Q: A methionine stands between an arginine and a leucine at the site of interest on our target, a polymerase nucleotidyl transferase domain-containing protein from Amycolatopsis.

The target sequence is: MCYIEPGDELAASLAQAIGRSRPEVSRLIRAYRATRFHPTSPAGRVLARHRSEVLALAHAHKAKNVRVFGSVARGEDDEGSDIDLLVDLDPDADLVDLAALDIELERLLGYPVDIVPARMLKRDIKSSALAEAVEL

The starting design, a 71-residue minibinder, is: MTPEQRRRRARNRRAIRKMNKFLILLGERVAELAQDPELEGEYERAAALFERQTAFFIRFVRAVEAEERAQ

Predicted starting complex, target first:
């Protein structure tokens, strides 16, 4: 029994169309997907729909490199899930920035938001979160 | 209590929980940094930030409590 993921079919089609090997195109497609957030789940779709606004609000509150992790990153969220975001804070950001960003994102998205600054994480916990995170 | 007051209280409590979570995470990071003498500069910056944010957090909670007493 053979299970073929949709990405493998795309890679075969593109390899044929552009004259590259299937493994080479598969690596390109995986790299592209790793840099783009393409959810099919409820909270994930809302987050993706508001991507530009989320990034703008983050920037306004001294946060950058917004990544999603947790259930939303895995596509396992439902209507009751939190949206977990991992961010890098500017050196002069503080709790006021984080609290304001959390409040504004919750209003924008209609879901509870959990903003997690990478610099506030212990080393092993940060490594675990980064391994799961998908760039918004 | 009005629906608007109820929503504001819920928002304030979420902000307090978020700030408390951030302080716990930062405090754990400060403790980790304290164990590595090669990171003394980073330790000093993180400890100073933790002190400032703790002071802000206490003031924020007191302001929320005063607001709710006025309701």
């Amino acid at each position: 029994m053979c299970y073929i993921e949709p990405g493998d079919e795309l890679a075969a089609s593109l390899a044929q169309a552009i004259g590259r090997s299937r493994p080479e195109v598969s690596r390109l497609i995986r790299a592209y997907r790793a840099t783009r957030f393409h959810p099919t789940s409820p909270a994930g779709r809302v987050l993706a729909r508001h991507r530009s606004e989320v990034l703008a609000l983050a920037h306004a509150h001294k946060a950058k490199n917004v990544r999603v992790f947790g259930s939303v990153a895995r596509g396992e969220d439902d209507e009751g899930s939190d949206i977990d975001l991992l961010v890098d804070l500017d050196p002069d950001a503080d709790l006021v920035d984080l609290a304001a960003l959390d409040i504004e994102l919750e209003r924008l998205l209609g879901y509870p938001v959990d903003i997690v600054p990478a610099r506030m994480l212990k080393r092993d916990i940060k490594s675990s979160a980064l391994a799961e995170a998908v760039e918004l | 209590m009005t629906p608007e007051q109820r929503r504001r209280r819920a928002r304030n409590r979420r902000a307090i929980r978020k700030m408390n979570k951030f302080l716990i995470l930062l405090g754990e990071r400060v403790a980790e940094l304290a164990q590595d003498p090669e990171l003394e500069g980073e330790y000093e910056r993180a400890a100073a930030l933790f002190e400032r944010q703790t002071a802000f957090f206490i003031r924020f909670v007191r302001a929320v409590e005063a607001e709710e007493r006025a309701q």

What kind of evidence is there for how they interact?

A: Every structure and outcome here comes from a structural model, so each is a plausible prediction that no measurement has checked.

Q: The first round is E32K, in the binder's first helix. Is it deleterious to binding?

A: Yes, it is predicted to be deleterious. Neither the starting design nor the variant can be placed reliably on the target, so no contact explains the cost of reversing this charge.

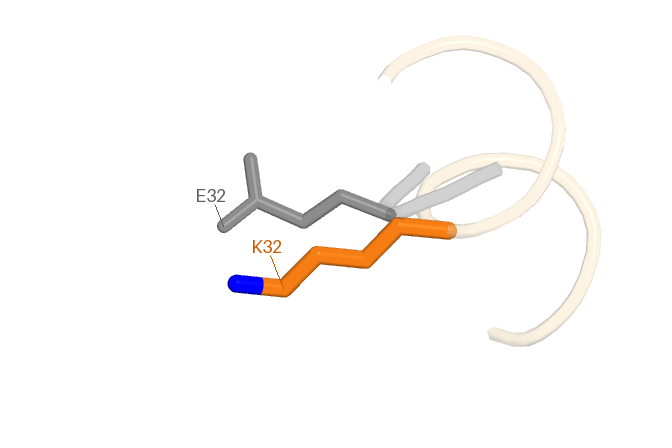
E32K, with the old binder laid onto the new pose, the old side chain gray and the new one orange; target residues, blue in close-ups, are too distant to appear. These views use one predicted model apiece and draw its polar contacts as dashes; the description keeps to bonds found in a majority of the models.

Q: Does E32Q, which swaps the same acid for a neutral amide, compromise binding?

A: Yes, it compromises predicted binding. The placement is still uncertain, but two losses at this position hint that the negative charge is useful.

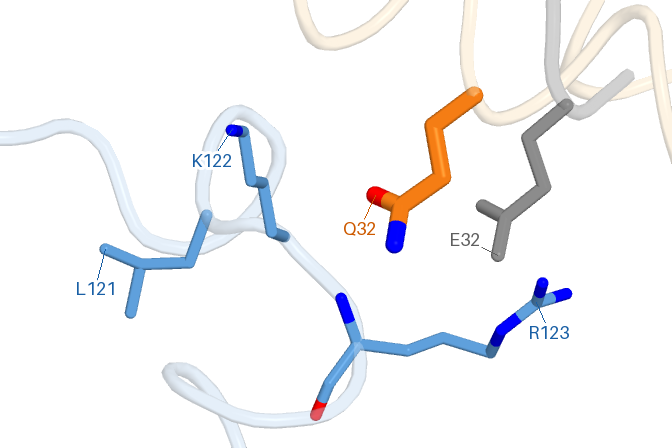
E32Q, with target residues Leu121, Lys122 and Arg123.

Q: M1P puts proline in the loop that begins the binder. Is it an upgrade?

A: No, the model calls it a sideways move, with no dependable contacts to interpret. The starting sequence remains the working design.

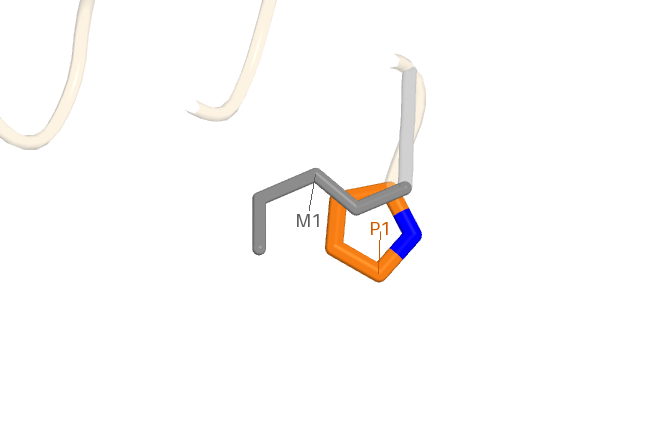
M1P, with the old binder laid onto the new pose and no target residue in range.

Q: R29E reverses a charge in the first helix. Does this variant retain less affinity?

A: Yes, it is expected to retain less. Without a settled arrangement of the two chains, the reason stays open.

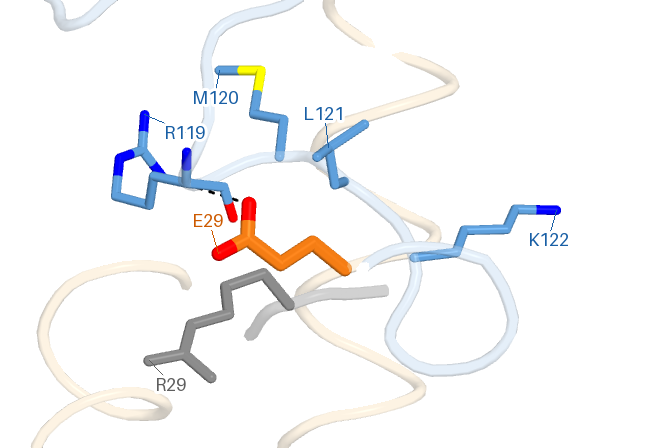
R29E, with target residues Arg119, Met120, Leu121 and Lys122.

Q: M19D trades a hydrophobic side chain in that helix for a short acid. Upgrade or downgrade?

A: A predicted downgrade, again with no trustworthy placement. Aspartate is a poor helix former, which may contribute.

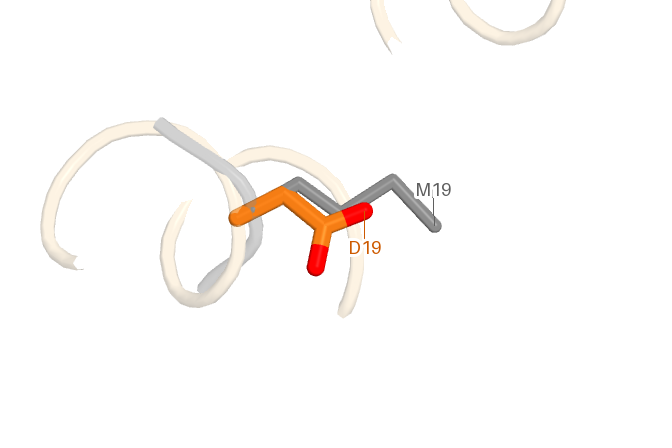
M19D, with the old binder laid onto the new pose and no target residue near enough to draw.

Q: Next door, K18M removes a positive charge but keeps a long side chain. Is that deleterious?

A: Yes, in the model it is. The complex is too uncertain to show why, and the binder keeps Lys18.

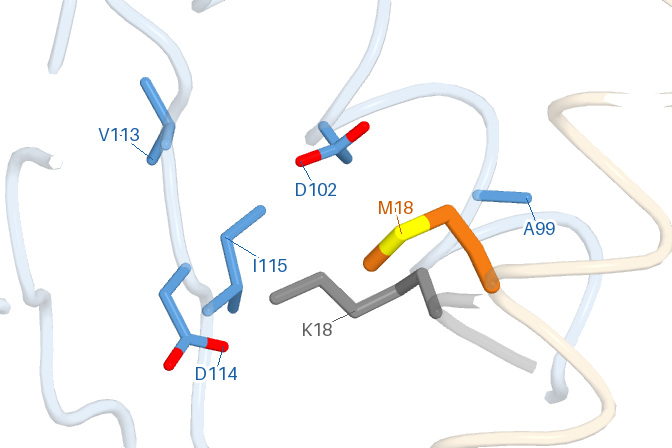
K18M, with target residues including Ala99, Asp102 and Asp114.

Q: A15L enlarges a first-helix alanine whose contacts are likewise unknown. Does it compromise binding?

A: No, it is a predicted improvement, and the binder now takes up a well-defined position. Its Leu15 rests against Ala99, Ala100 and Ile103 on a target helix. The two small alanines probably leave a hydrophobic hollow that leucine is large enough to fill. A15L enters the working design.

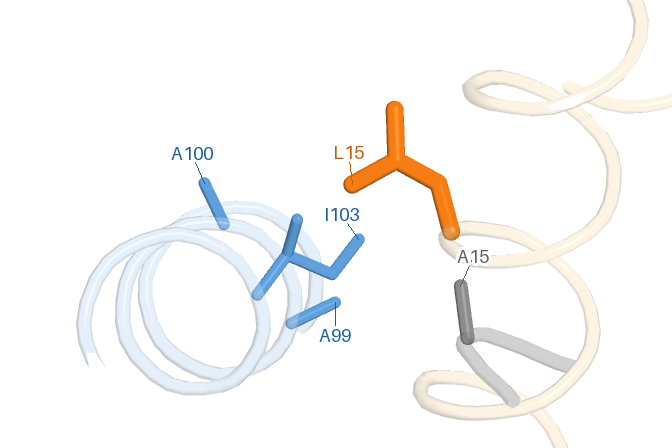
A15L, with target residues Ala99, Ala100 and Ile103.

Q: In the binder's second helix, Leu49 only grazes the target's Arg119. Is L49D an upgrade?

A: Yes, a computed upgrade, and it is carried forward. Asp49 forms a salt bridge with Arg119, which likely suits that charged neighbor better than leucine does. Elsewhere, binder Gln53 gains a hydrogen bond to the backbone of target Ala93, while binder Glu28 loses contact with target Lys122.

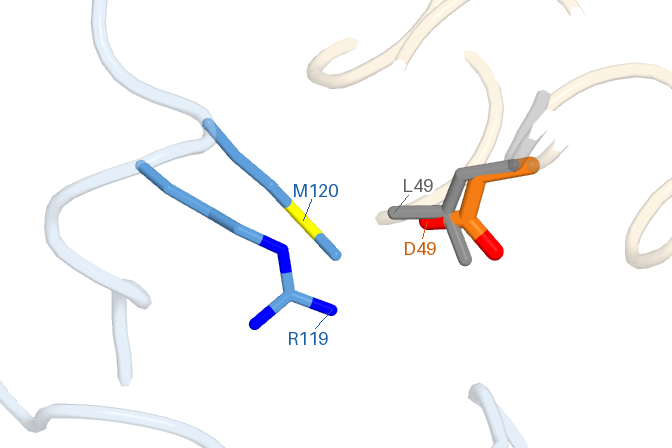
L49D, with target residues Arg119 and Met120.

Q: The binder's Arg29 now lies against target Met120. Does the R29W variant retain less affinity?

A: No, predicted affinity is about the same, so Arg29 stays. Tryptophan touches target Arg119 and Met120 and hydrogen-bonds to the Arg119 backbone. Binder Glu28 gains a salt bridge to target Lys122, and binder Phe22 shifts from target Leu95 to Ala99 and Asp102. However, binder Arg11 loses its salt bridge to target Glu104, and binder Leu15 leaves target Ala100. The gains and losses may cancel.

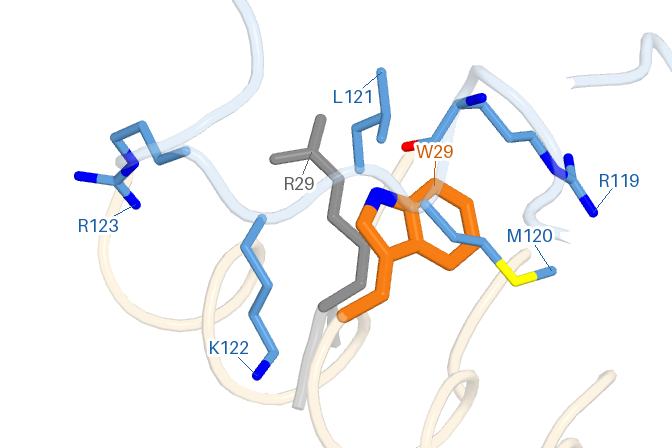
R29W, with the target stretch from Arg119 to Arg123.

Q: Phe60, in the binder's second helix, just brushes target Val96. Is F60K an upgrade or a downgrade?

A: A downgrade, by prediction. Lys60 makes no lasting target contact. Although binder Lys21 gains a salt bridge to target Asp102, the binder's Arg11, Leu15 and Phe22 lose their respective contacts with target Glu104, Ala100 and Leu95. The ring may therefore help hold the binder's helices in position.

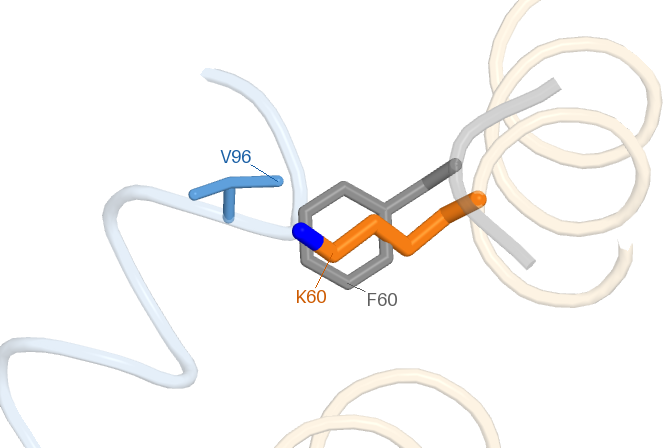
F60K, with target residue Val96.

Q: E32Q comes up again, now that binder Glu32 leans on target Lys122 and hydrogen-bonds to the Arg123 backbone. Is it deleterious here?

A: Yes, it is again modelled as deleterious. Glutamine keeps both interactions and also rests against Arg123, so the contacts alone do not explain it. A reasonable inference is that this basic stretch of the target prefers an acid, which also fits E32K.

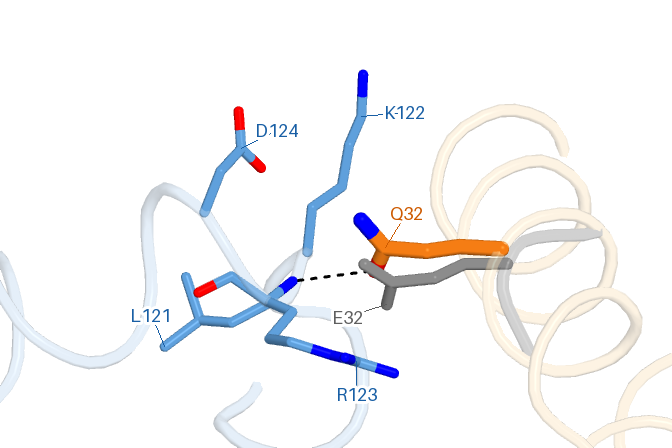
E32Q, with target residues Leu121, Lys122, Arg123 and Asp124.

Q: R29I replaces the arginine lying on target Met120 with a branched hydrophobic residue. Does it compromise binding?

A: Yes, predicted binding suffers severely, and the binder no longer has a reliable placement. Arginine and tryptophan both offer long reach and a flat, hydrogen-bond-donating group. Isoleucine and the earlier glutamate lack that combination, which may be what this position needs.

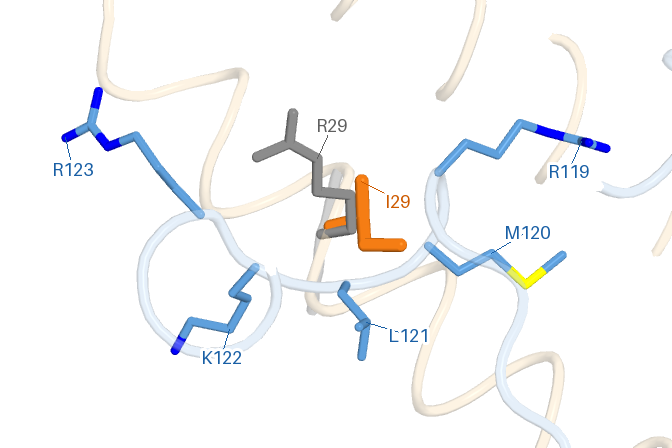
R29I, laid onto the earlier design's pose, with target residues Arg119 through Arg123.

Q: Val61, in the binder's second helix, has no persistent contact with the target. Is V61T an upgrade?

A: No, it is computed to be a sideways move and is not kept. Threonine also stays clear of the target, though binder Lys21 gains a salt bridge to target Asp102. A similar shape away from the interface probably alters little.

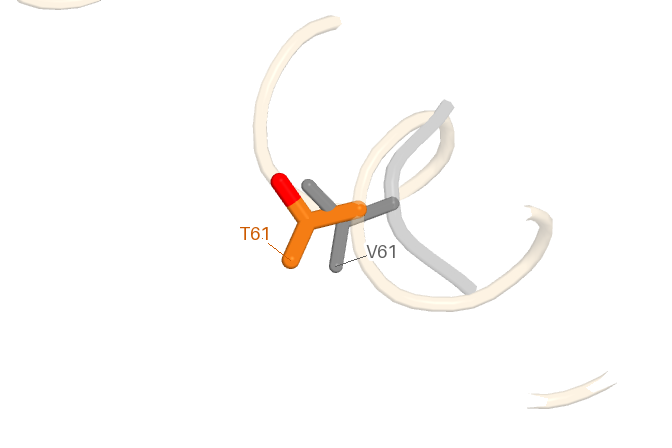
V61T, with no target residue close enough to show.

Q: Arg14, in the binder's first helix, lies along target Ile103 and forms a salt bridge with Glu106. Does R14W retain less affinity?

A: Yes, less is predicted. Tryptophan touches both residues but cannot make the salt bridge, and the one between binder Arg11 and target Glu104 also disappears. This acidic patch seems to favor positive charge over bulk, and Arg14 stays.

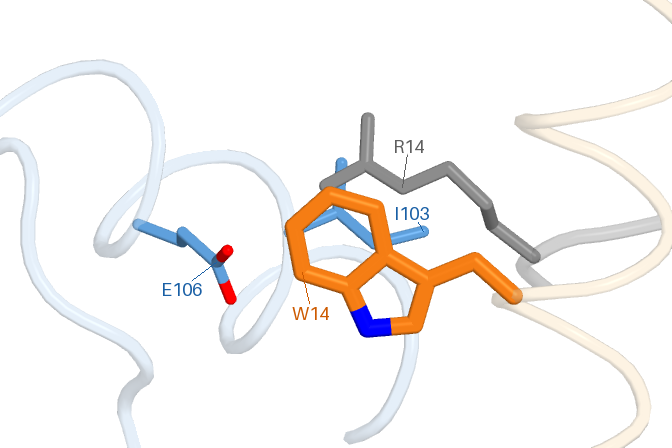
R14W, with target residues Ile103 and Glu106.

Q: Phe56, in the binder's second helix, sits against target Val96. Is F56V an upgrade or a downgrade?

A: A predicted upgrade, and it joins the working design. Val56 contacts target Asp94 instead, and binder Arg29 now reaches target Leu121. The smaller side chain may let the binder seat itself better, although the contacts do not establish that.

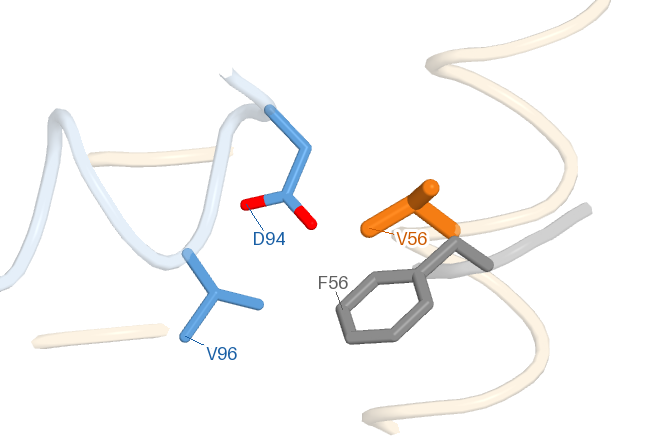
F56V, with target residues Asp94 and Val96.

Q: In the first helix, binder Leu25 nestles against target Met120 and Leu121. Is L25M deleterious?

A: No, it is neutral in the model. Methionine keeps the Met120 contact and loses Leu121, suggesting that either hydrophobic side chain covers this spot adequately. Leu25 stays.

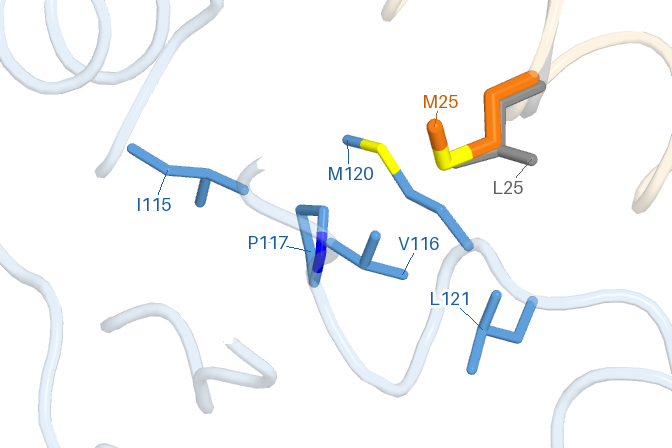
L25M, with target residues including Pro117, Met120 and Leu121.

Q: Binder Glu32 still touches target Lys122 and bonds to the Arg123 backbone, but it is also near the target's negatively charged Asp124. Does E32D compromise binding?

A: No, it is predicted to match the working design, and is not adopted. Asp32 keeps those contacts and adds a salt bridge and further backbone bonding with Arg123. Binder Arg29 picks up packing and a hydrogen bond at target Arg119 but approaches the target's like-charged Lys126, and binder Gln53 loses its bond to target Ala93. The tie suggests that charge matters more than length at position 32.

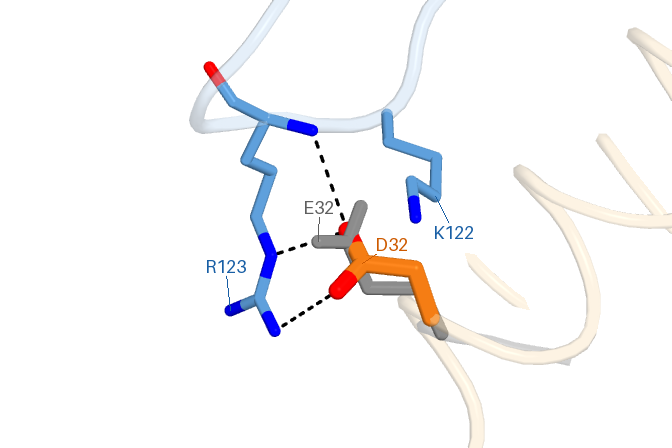
E32D, with target residues Lys122 and Arg123.

Q: Lys21, in the binder's first helix, forms salt bridges with target Asp102 and Asp114. Is K21G an upgrade?

A: No, the prediction is a sideways move, and Lys21 remains. Glycine has no stable target contact, so the contacts do not account for the tie. Perhaps these bridges add little because binder Lys18 also pairs with Asp102.

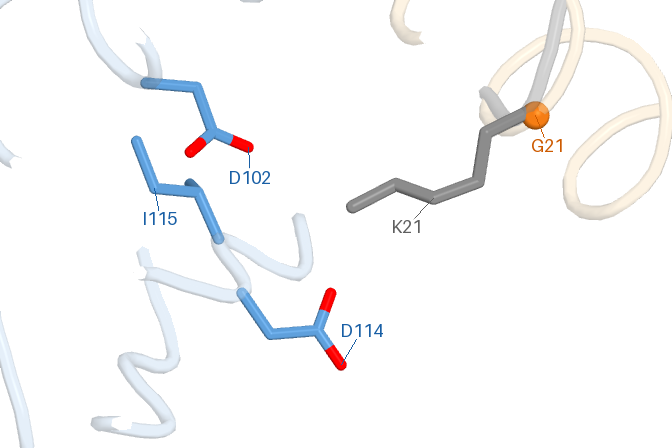
K21G, with target residues Asp102, Asp114 and Ile115.

Q: Which design comes out best overall?

A: The one carrying A15L/L49D/F56V. It is predicted to bind far better than the start, and its interface is modelled with confidence.

Its sequence is: MTPEQRRRRARNRRLIRKMNKFLILLGERVAELAQDPELEGEYERAAADFERQTAVFIRFVRAVEAEERAQ

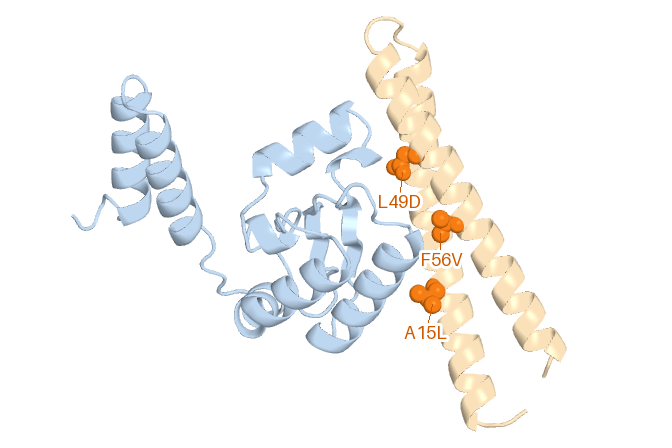
The whole final complex, with the target pale blue, the binder pale orange and the A15L/L49D/F56V side chains as orange spheres.

Q: What does this target want from a binder?

A: The predictions favor a hydrophobic stripe along the binder's first helix. Leucine at 15 covers target Ala99, Ala100 and Ile103. Binder Met19, Phe22 and Leu23 gather around target Leu95, while binder Phe22, Leu25, Leu26 and Arg29 surround target Met120. Position 25 accepts leucine or methionine, and 29 accepts arginine or tryptophan. The case for 22, 23 and 26 rests on modelled contacts alone.

Around that stripe, they favor complementary charges: binder Arg11, Arg14 and Lys18 facing the target's acidic Asp102, Glu104 and Glu106, either acid at 32 beside target Lys122 and Arg123, and aspartate at 49 for target Arg119. On the second helix, binder Arg52 and Gln53 hydrogen-bond to the target's backbone around Ala93, and valine is preferred to phenylalanine at 56.

The changes they disfavor are isoleucine at 29 above all, along with glutamate there, aspartate at 19, loss of the existing charge at 14, 18 or 32, and lysine in place of Phe60, even though that ring hardly reaches the target.